The target was the Peptidase S24/S26A/S26B/S26C domain-containing protein of a Chlorobiota bacterium.

Target sequence: MVPAPAGAAPPADDHVEQVLTAEELITDGTTQKVFGCRIVGDSMEGAGIVSGDTVIVRQQETAKVGDVIVVTVDGELTIKRYERIGERAYLYPDDSGYQPLEIREGMSIKILGVVVKLIRNM

Starting nanobody, numbered sequentially along the chain: QVQLQESGGGLVQAGGSLRLSCAASGNVNFILAAGWYRQAPGKEREFVASINFVGDTKYADSVKGRFTISRDNAKNTVYLQMNSLKPEDTAVYYCAVDLGRTNNPLGGYDYWGQGTQVTVSS

A model of the two together, with the target as the first chain:
Amino acid sequence: MVPAPAGAAPPADDHVEQVLTAEELITDGTTQKVFGCRIVGDSMEGAGIVSGDTVIVRQQETAKVGDVIVVTVDGELTIKRYERIGERAYLYPDDSGYQPLEIREGMSIKILGVVVKLIRNM
Amino acid sequence: QVQLQESGGGLVQAGGSLRLSCAASGNVNFILAAGWYRQAPGKEREFVASINFVGDTKYADSVKGRFTISRDNAKNTVYLQMNSLKPEDTAVYYCAVDLGRTNNPLGGYDYWGQGTQVTVSS
Repeated sequence: MVPAPAGAAPPADDHVEQVLTAEELITDGTTQKVFGCRIVGDSMEGAGIVSGDTVIVRQQETAKVGDVIVVTVDGELTIKRYERIGERAYLYPDDSGYQPLEIREGMSIKILGVVVKLIRNM
Repeated sequence: QVQLQESGGGLVQAGGSLRLSCAASGNVNFILAAGWYRQAPGKEREFVASINFVGDTKYADSVKGRFTISRDNAKNTVYLQMNSLKPEDTAVYYCAVDLGRTNNPLGGYDYWGQGTQVTVSS
């Protein structure tokens, strides 16, 4: 698909904004390292991430409040939202059917990166 | 529990090649990083090579250009291809993996193999 002509407003229906190469799609034109993860399970459905989705993850060892992260918790790879309440840090599922996990001293938590894109096969 | 089984060691003439394998079995969820170390008689164990979960590698200066570490995530197996072997490479070779299960202040590896002997004759 080609971009719509400049200056023309489309009808009230959706339109294609631009065409991207696969590299542009995955990197957003940056040199930051990324990797992909296939998602299994439903604990992040509140963030719009469902089983079978692929997420693109910016490789980094830190997170900001509100980031969706890929993380190992005592050696188990998972995907959760990072939150802080006061001095306490939590890993939240984005689904009311699951309980948050408080990050406590003695746990092994290793952040692999921050989710930046979602790719869904049709 | 996790077991690491090294294989591929043996006796080889100088200039030859060997390929070491390290298969992880048991409760293995995700390998964050893996490494190869070696110990010659009367010497301390020394670093040889490492690889992380995105494929970044590091090598000891003494093996750069001759040894290649790789991993096969589907098989939970780590390899060390050793080319242009020298008598100085004679040692017991150990694999190690970081599964993200402990806060280990001395290193990052949760499990170590029992070792495989490599002997390089003149």

All structures and binding outcomes described here were computed, and none was measured.

The first variant changed the binder's CDR3 by Arg101 to Phe, Thr102 to Asn and Asn104 to Leu. Arg101 had grazed target Asp74, Gly75, Glu76 and Ser108, Thr102 had grazed target Ser108 and Lys110, and Asn104 had no steady partner. In this variant, the predicted interaction was strengthened. Phe101 packed on target Asp74 and Gly75, the backbones of Phe101 and Asn102 hydrogen-bonded to target Ser108, and both Asn102 and the Leu104 backbone bonded to target Lys110. Closer pairing of CDR3 with this strand probably outweighed the contacts lost by binder Asn29, Phe30 and Gly100. The three swaps were carried forward together as the parent, the design against which variants were compared.

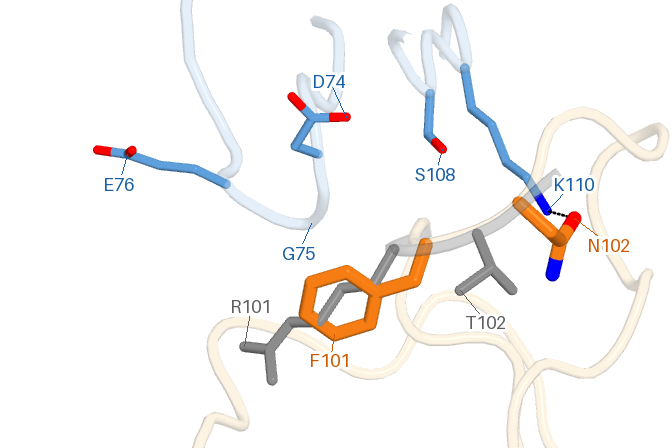
Arg101 to Phe and Thr102 to Asn near target Asp74, Gly75, Ser108 and Lys110, with old side chains gray, new ones orange and target residues blue. Here and below, any dashes link polar atoms that lie close in one sampled model; some don't hold up in repeat predictions, and the text doesn't count them.

The binder was next altered by Leu32 to Tyr in CDR1 and Val54 to Met in CDR2. Leu32 had rested on target Thr72, Lys110 and Leu112, and Val54 on target Phe35. The modelled grip was greatly loosened. Tyr32 hydrogen-bonded to the backbone of target Gly75 but left Lys110, while Met54 reached additionally to target Lys33 and Gln59. The added contacts brought no benefit, perhaps because the larger side chains fitted poorly against the target's strands.

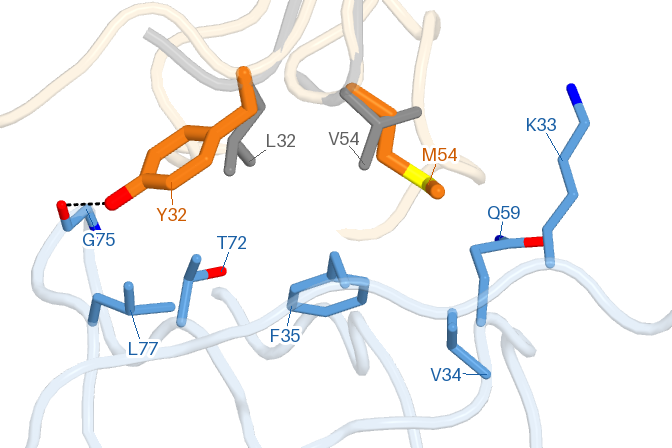
Leu32 to Tyr and Val54 to Met near target Lys33, Phe35, Gln59, Thr72 and Gly75.

Asp98 to Glu, Leu99 to Ile and Gly100 to Met were combined in CDR3. Asp98 had formed a salt bridge with target Lys110, Leu99 had brushed target Gly75, and Gly100 had paired with Gly75 backbone to backbone. The predicted effect on binding was strongly negative, and no reliable complex emerged. Glutamate retained the charge but lengthened its reach, and methionine may have crowded the close backbone approach that glycine allowed.

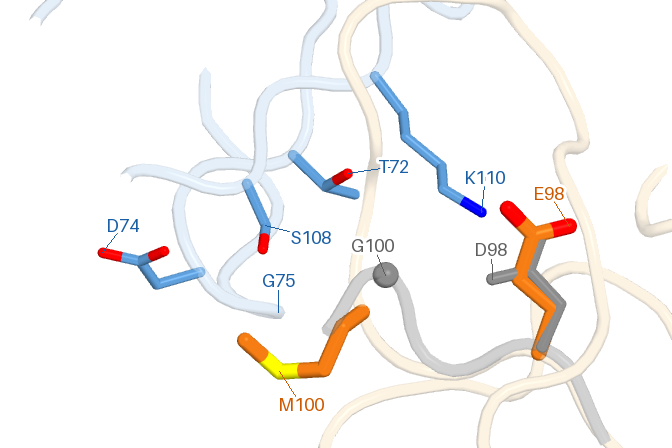
Gly100 to Met and Asp98 to Glu, laid onto the parent's pose, near target Gly75 and Lys110.

Leu99 to Phe and Leu104 to Tyr introduced aromatic rings into CDR3, where Leu99 had only skimmed target Gly75 and the Leu104 backbone had bonded to target Lys110. Much weaker binding was computed, with no dependable placement of the binder. Neither leucine side chain had packed firmly on the target, so the contacts did not explain the loss.

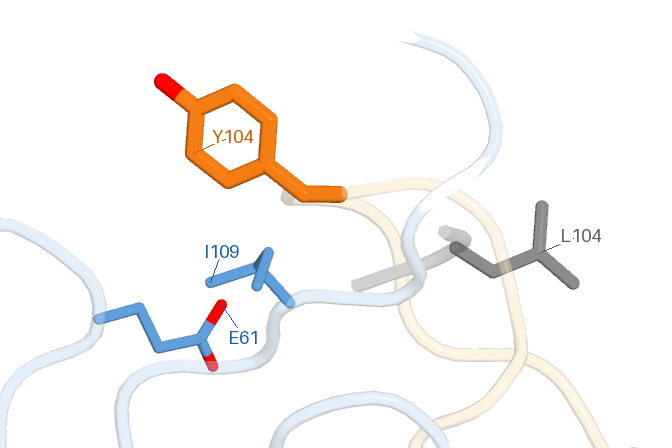
Leu104 to Tyr, laid onto the parent's pose, near target Glu61 and Ile109.

Another variant carried Asn52 to Tyr and Asp56 to Val in CDR2, with Gly108 to Leu in CDR3. Binder Asn52 and Gly108 had lightly touched target Gln59 and Lys110, respectively, and Asp56 had formed a salt bridge with target Lys33. The predicted interaction was severely weakened, and the binding mode became uncertain. Valine could not pair with the lysine's charge, although the bulk added at the other positions may also have mattered.

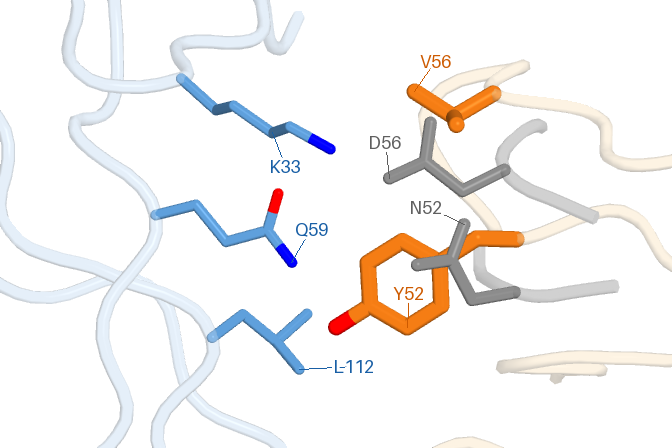
Asn52 to Tyr and Asp56 to Val near target Lys33, Gln59 and Leu112.

The binder was then altered by Leu32 to Ile in CDR1 and Leu106 to Ile in CDR3. Both leucines had packed on target Lys110 and Leu112, with Leu32 also on Thr72 and Leu106 on Glu61. The modelled grip was tightened. Ile32 kept target Thr72 and Lys110, and Ile106 kept target Glu61 and Leu112. Since each now touched less of the target, the gain may have come from shape: isoleucine is similarly hydrophobic, but branches nearer the backbone and restricts it more. This variant became the parent.

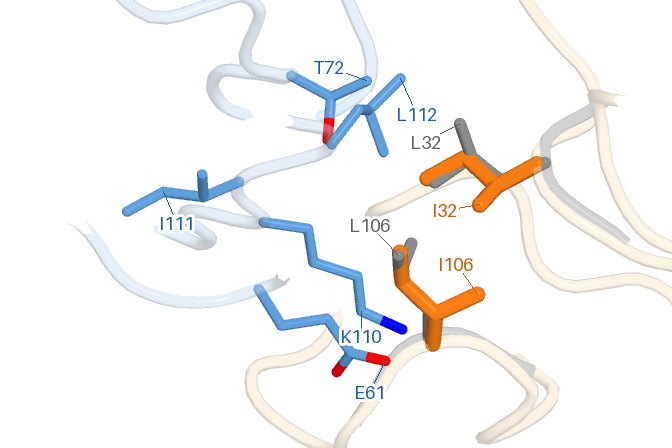
Leu106 to Ile and Leu32 to Ile near target Glu61, Thr72, Lys110 and Leu112.

Ile32 to Leu and Ile106 to Leu restored the leucines, alongside Asn103 to Asp in CDR3. The isoleucines had packed as just described, and Asn103 had hydrogen-bonded to the backbone of target Met107 and Ile109. The effect on predicted binding was strongly negative. Both leucines still packed on the target, but Asp103 merely grazed target Ser108. Unlike asparagine, aspartate cannot donate a side-chain hydrogen bond to a backbone carbonyl, which probably compounded the cost of undoing the earlier gain.

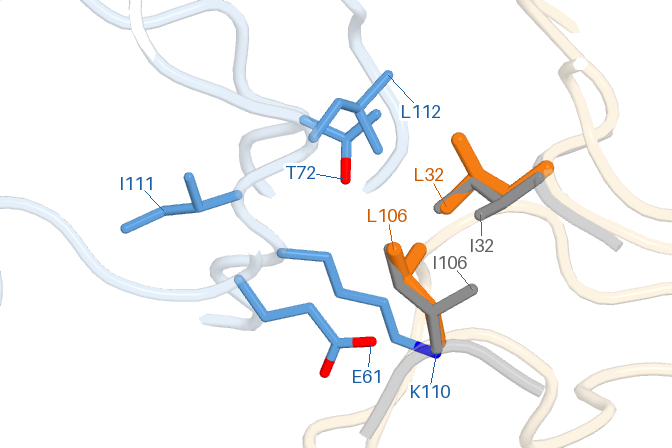
Ile32 to Leu and Ile106 to Leu near target Glu61, Thr72, Lys110 and Leu112.

Asn29 to Ser in CDR1 was paired with Pro105 to Ile and Ile106 to Glu in CDR3. Asn29 had packed on target Glu76 and bonded to the Leu77 backbone, Pro105 had brushed target Glu61 and Lys110, and Ile106 had rested on target Glu61 and Leu112. Far weaker binding was computed. Ser29 preserved the asparagine's contacts, but binder residues 105 and 106 lost steady contact, and the backbone bonds of binder Asn102 and Leu104 disappeared. Repulsion from target Glu61, or the loss of proline's rigidity, may have lifted CDR3 off the strand.

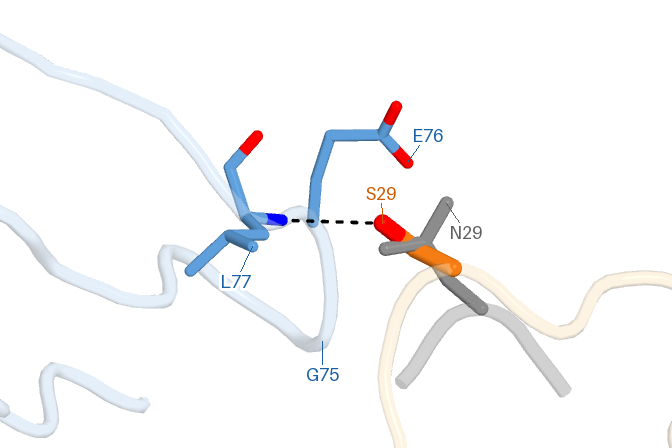
Asn29 to Ser near target Gly75, Glu76 and Leu77.

Asn102 to Gln and Asn103 to Phe replaced the CDR3 asparagines, the former bonded to target Ser108 and Lys110 and the latter to the backbone of target Met107 and Ile109. In this variant, the predicted interaction was greatly weakened, and the binder found no settled position. Phenylalanine lacked a polar side chain, and glutamine may have held its amide too far out.

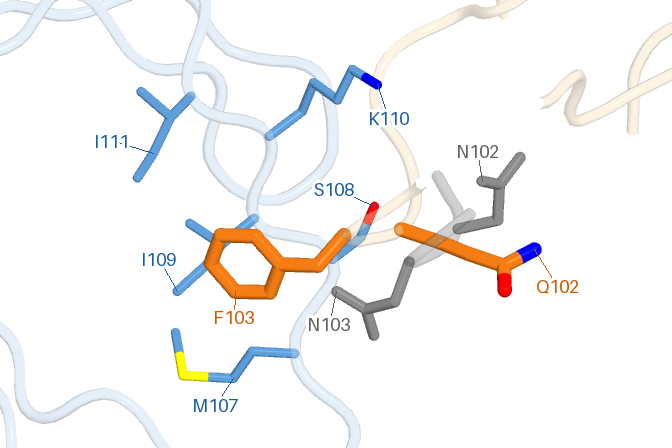
Asn103 to Phe and Asn102 to Gln beside target Met107 through Ile111.

CDR3 was altered by Leu99 to Gln, Asn103 to Lys and Gly108 to Gln. Binder Leu99 and Gly108 had skimmed target Gly75 and Lys110, while Asn103 had held the backbone of target Met107 and Ile109. The modelled grip became much looser. The glutamines remained marginal, and Lys103 instead bonded to the backbone of target Glu105 and packed on target Gly106 and Ser108. Lysine could donate hydrogen bonds, but seemed too long to make those of asparagine.

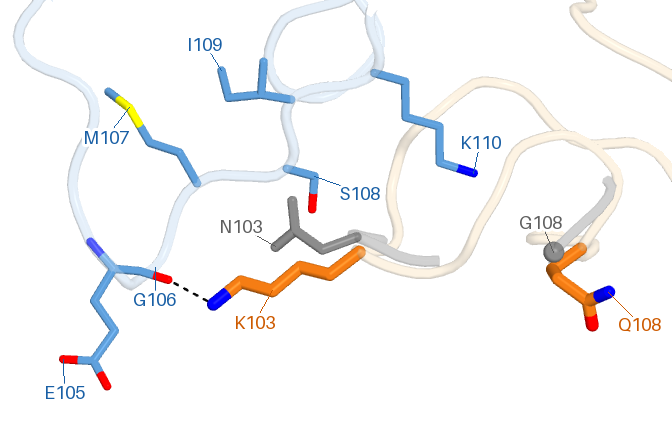
Asn103 to Lys and Gly108 to Gln beside target Glu105 through Lys110.

Asp98 to Ser was tested with Phe101 to Tyr. These CDR3 residues had supplied, respectively, the salt bridge to target Lys110 and the packing on target Asp74 and Gly75, with a backbone bond to target Ser108. The computed effect on binding was strongly negative, leaving no trustworthy complex. Removal of the charge was a plausible cause, though the added hydroxyl on the ring could not be excluded.

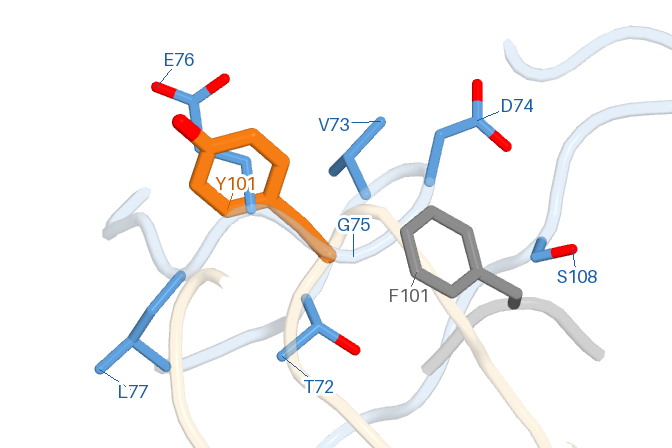
Phe101 to Tyr, laid onto the parent's pose, near target Asp74, Gly75 and Ser108.

Asp98 to Gln and Leu104 to Asp changed CDR3 residues that had engaged target Lys110, by a salt bridge and a backbone hydrogen bond respectively. Much weaker binding was computed, and the binder could not be placed reliably. An acid elsewhere in the loop apparently did not compensate for the one removed.

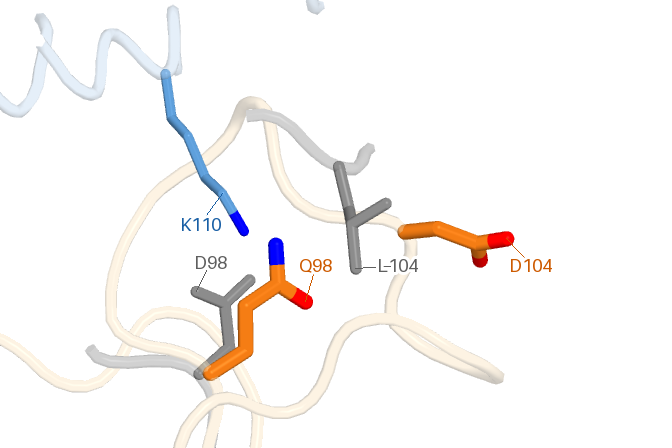
Asp98 to Gln and Leu104 to Asp, laid onto the parent's pose, near target Lys110.

A further CDR3 variant carried Leu99 to Arg, Pro105 to Gly and Ile106 to Leu. Leu99 had grazed target Gly75, Pro105 had grazed target Glu61 and Lys110, and Ile106 had packed on target Glu61 and Leu112. The predicted interaction was severely weakened, without a well-defined binding mode. Leu106 had been tolerated in earlier designs, so a more flexible loop or the new positive charge seemed likelier causes.

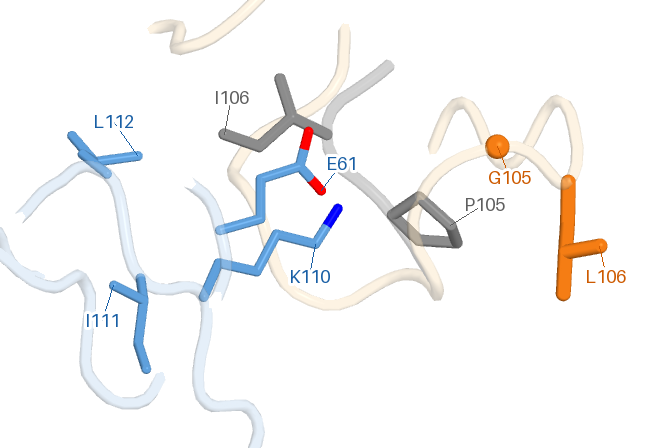
Ile106 to Leu and Pro105 to Gly, laid onto the parent's pose, near target Glu61, Lys110 and Leu112.

The binder was altered by Asn29 to Leu in CDR1, with Pro105 to Ile and Gly108 to Thr in CDR3. Asn29 had contacted target Glu76 and Leu77, whereas binder Pro105 and Gly108 had lain loosely against target Lys110. The modelled grip was greatly loosened, and the arrangement of the complex was uncertain. Leucine could not make the side-chain bond to the Leu77 backbone, and replacing proline and glycine may have reshaped CDR3.

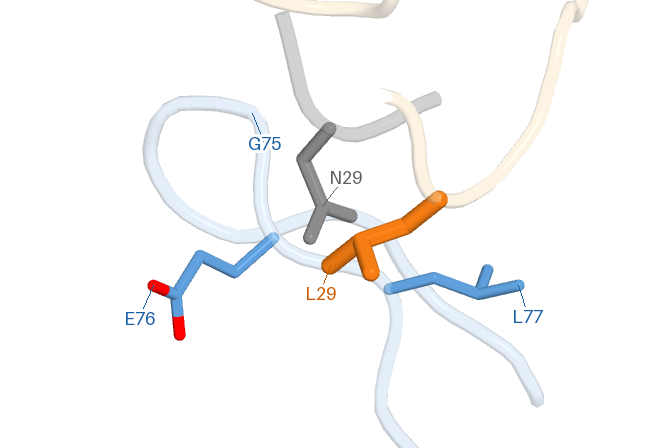
Asn29 to Leu near target Gly75, Glu76 and Leu77.

Ile32 to Tyr in CDR1 accompanied Phe53 to Tyr in CDR2. Ile32 had packed on target Thr72 and Lys110, and Phe53 on target Phe35, Gln59 and Leu112. The effect on predicted binding was strongly negative. Tyr53 kept its packing and gained a hydrogen bond to the target Leu112 backbone, but Tyr32 exchanged target Thr72 for Leu112, and binder Ile106 left target Glu61. Both variants containing Tyr32 had fared poorly, suggesting that a ring was too large there, although it was never tested alone.

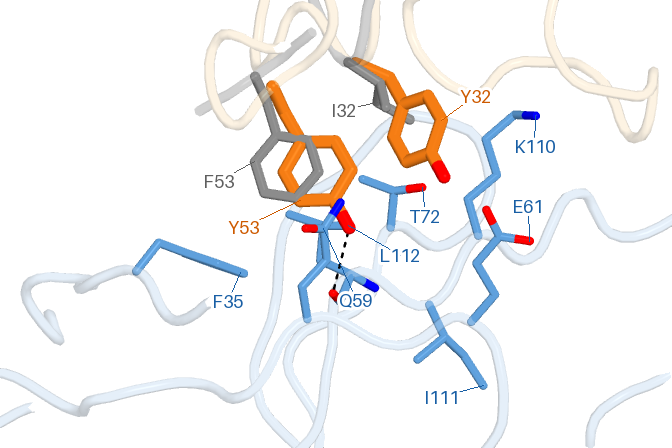
Phe53 to Tyr and Ile32 to Tyr near target Phe35, Gln59, Thr72, Lys110 and Leu112.

Asn29 to Ser in CDR1 was combined with Asp98 to Thr and Leu99 to Ile in CDR3. Asn29 had contacted target Glu76 and Leu77, Asp98 had paired with target Lys110, and Leu99 had brushed target Gly75. Far weaker binding was computed, with no reliable complex. Serine had previously maintained the contacts at position 29, which pointed towards the missing salt bridge or the altered branching at position 99.

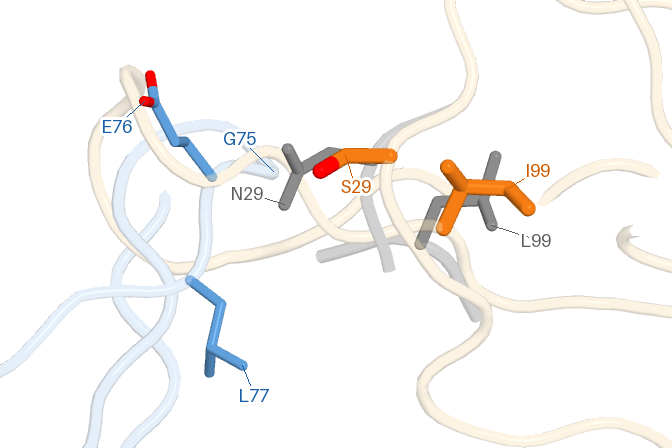
Asn29 to Ser and Leu99 to Ile, laid onto the parent's pose, near target Gly75, Glu76 and Leu77.

Asn102 to Asp and Asn103 to Leu removed the CDR3 amides that had bonded to target Lys110 and to the backbone of target Met107 and Ile109. In this variant, the predicted interaction was greatly weakened, and the binder's position was unresolved. Aspartate might have attracted the lysine, but neither new side chain could donate a hydrogen bond, and leucine probably left the target backbone unsatisfied.

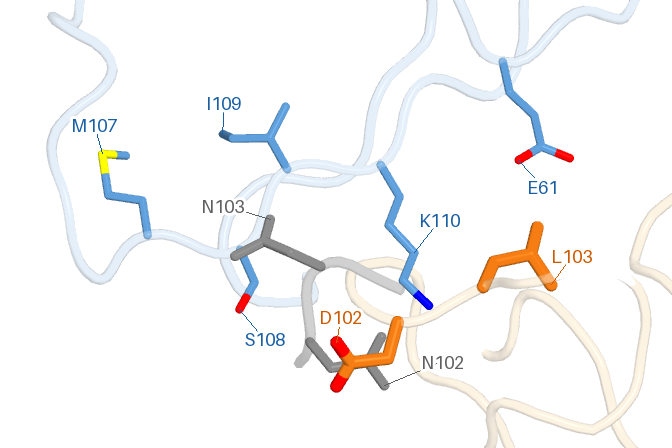
Asn103 to Leu and Asn102 to Asp, laid onto the parent's pose, near target Met107 through Lys110.

The best design overall carried Leu32 to Ile, Arg101 to Phe, Thr102 to Asn, Asn104 to Leu and Leu106 to Ile. It was predicted to bind far better than the starting nanobody, with a confidently modelled interface.

Final sequence: QVQLQESGGGLVQAGGSLRLSCAASGNVNFIIAAGWYRQAPGKEREFVASINFVGDTKYADSVKGRFTISRDNAKNTVYLQMNSLKPEDTAVYYCAVDLGFNNLPIGGYDYWGQGTQVTVSS

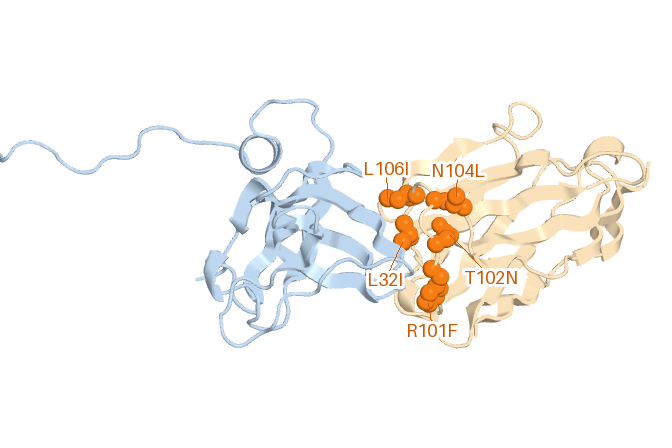
The whole final complex, with the target pale blue, the binder pale orange and side chains that differ from the start as orange spheres.

The predictions favored a binder whose CDR3 followed target residues 107 to 110 closely. This involved short amides at binder positions 102 and 103, backbone hydrogen bonds from positions 101, 102 and 104, and Gly100 and Phe101 against the target's Asp74–Gly75 loop. Aspartates at binder positions 98 and 56 met target Lys110 and Lys33. Hydrophobic side chains completed the interface: Ile32 and Ile106 on the surface formed by target Thr72, Lys110, Leu112 and Glu61, Phe53 and Val54 around target Phe35, and Phe30 on target Leu77, whose backbone also bonded to binder Asn29.

The predictions disfavored variants that replaced either aspartate or either CDR3 asparagine, put tyrosine at binder position 32 or an acid at 106, or changed the lightly contacting Leu99, Pro105 or Gly108 of the binder. Because swaps were always made in groups, these preferences remained inferences about individual positions. Overall, compact side chains and close backbone pairing were favored over added bulk, even when that bulk made new contacts.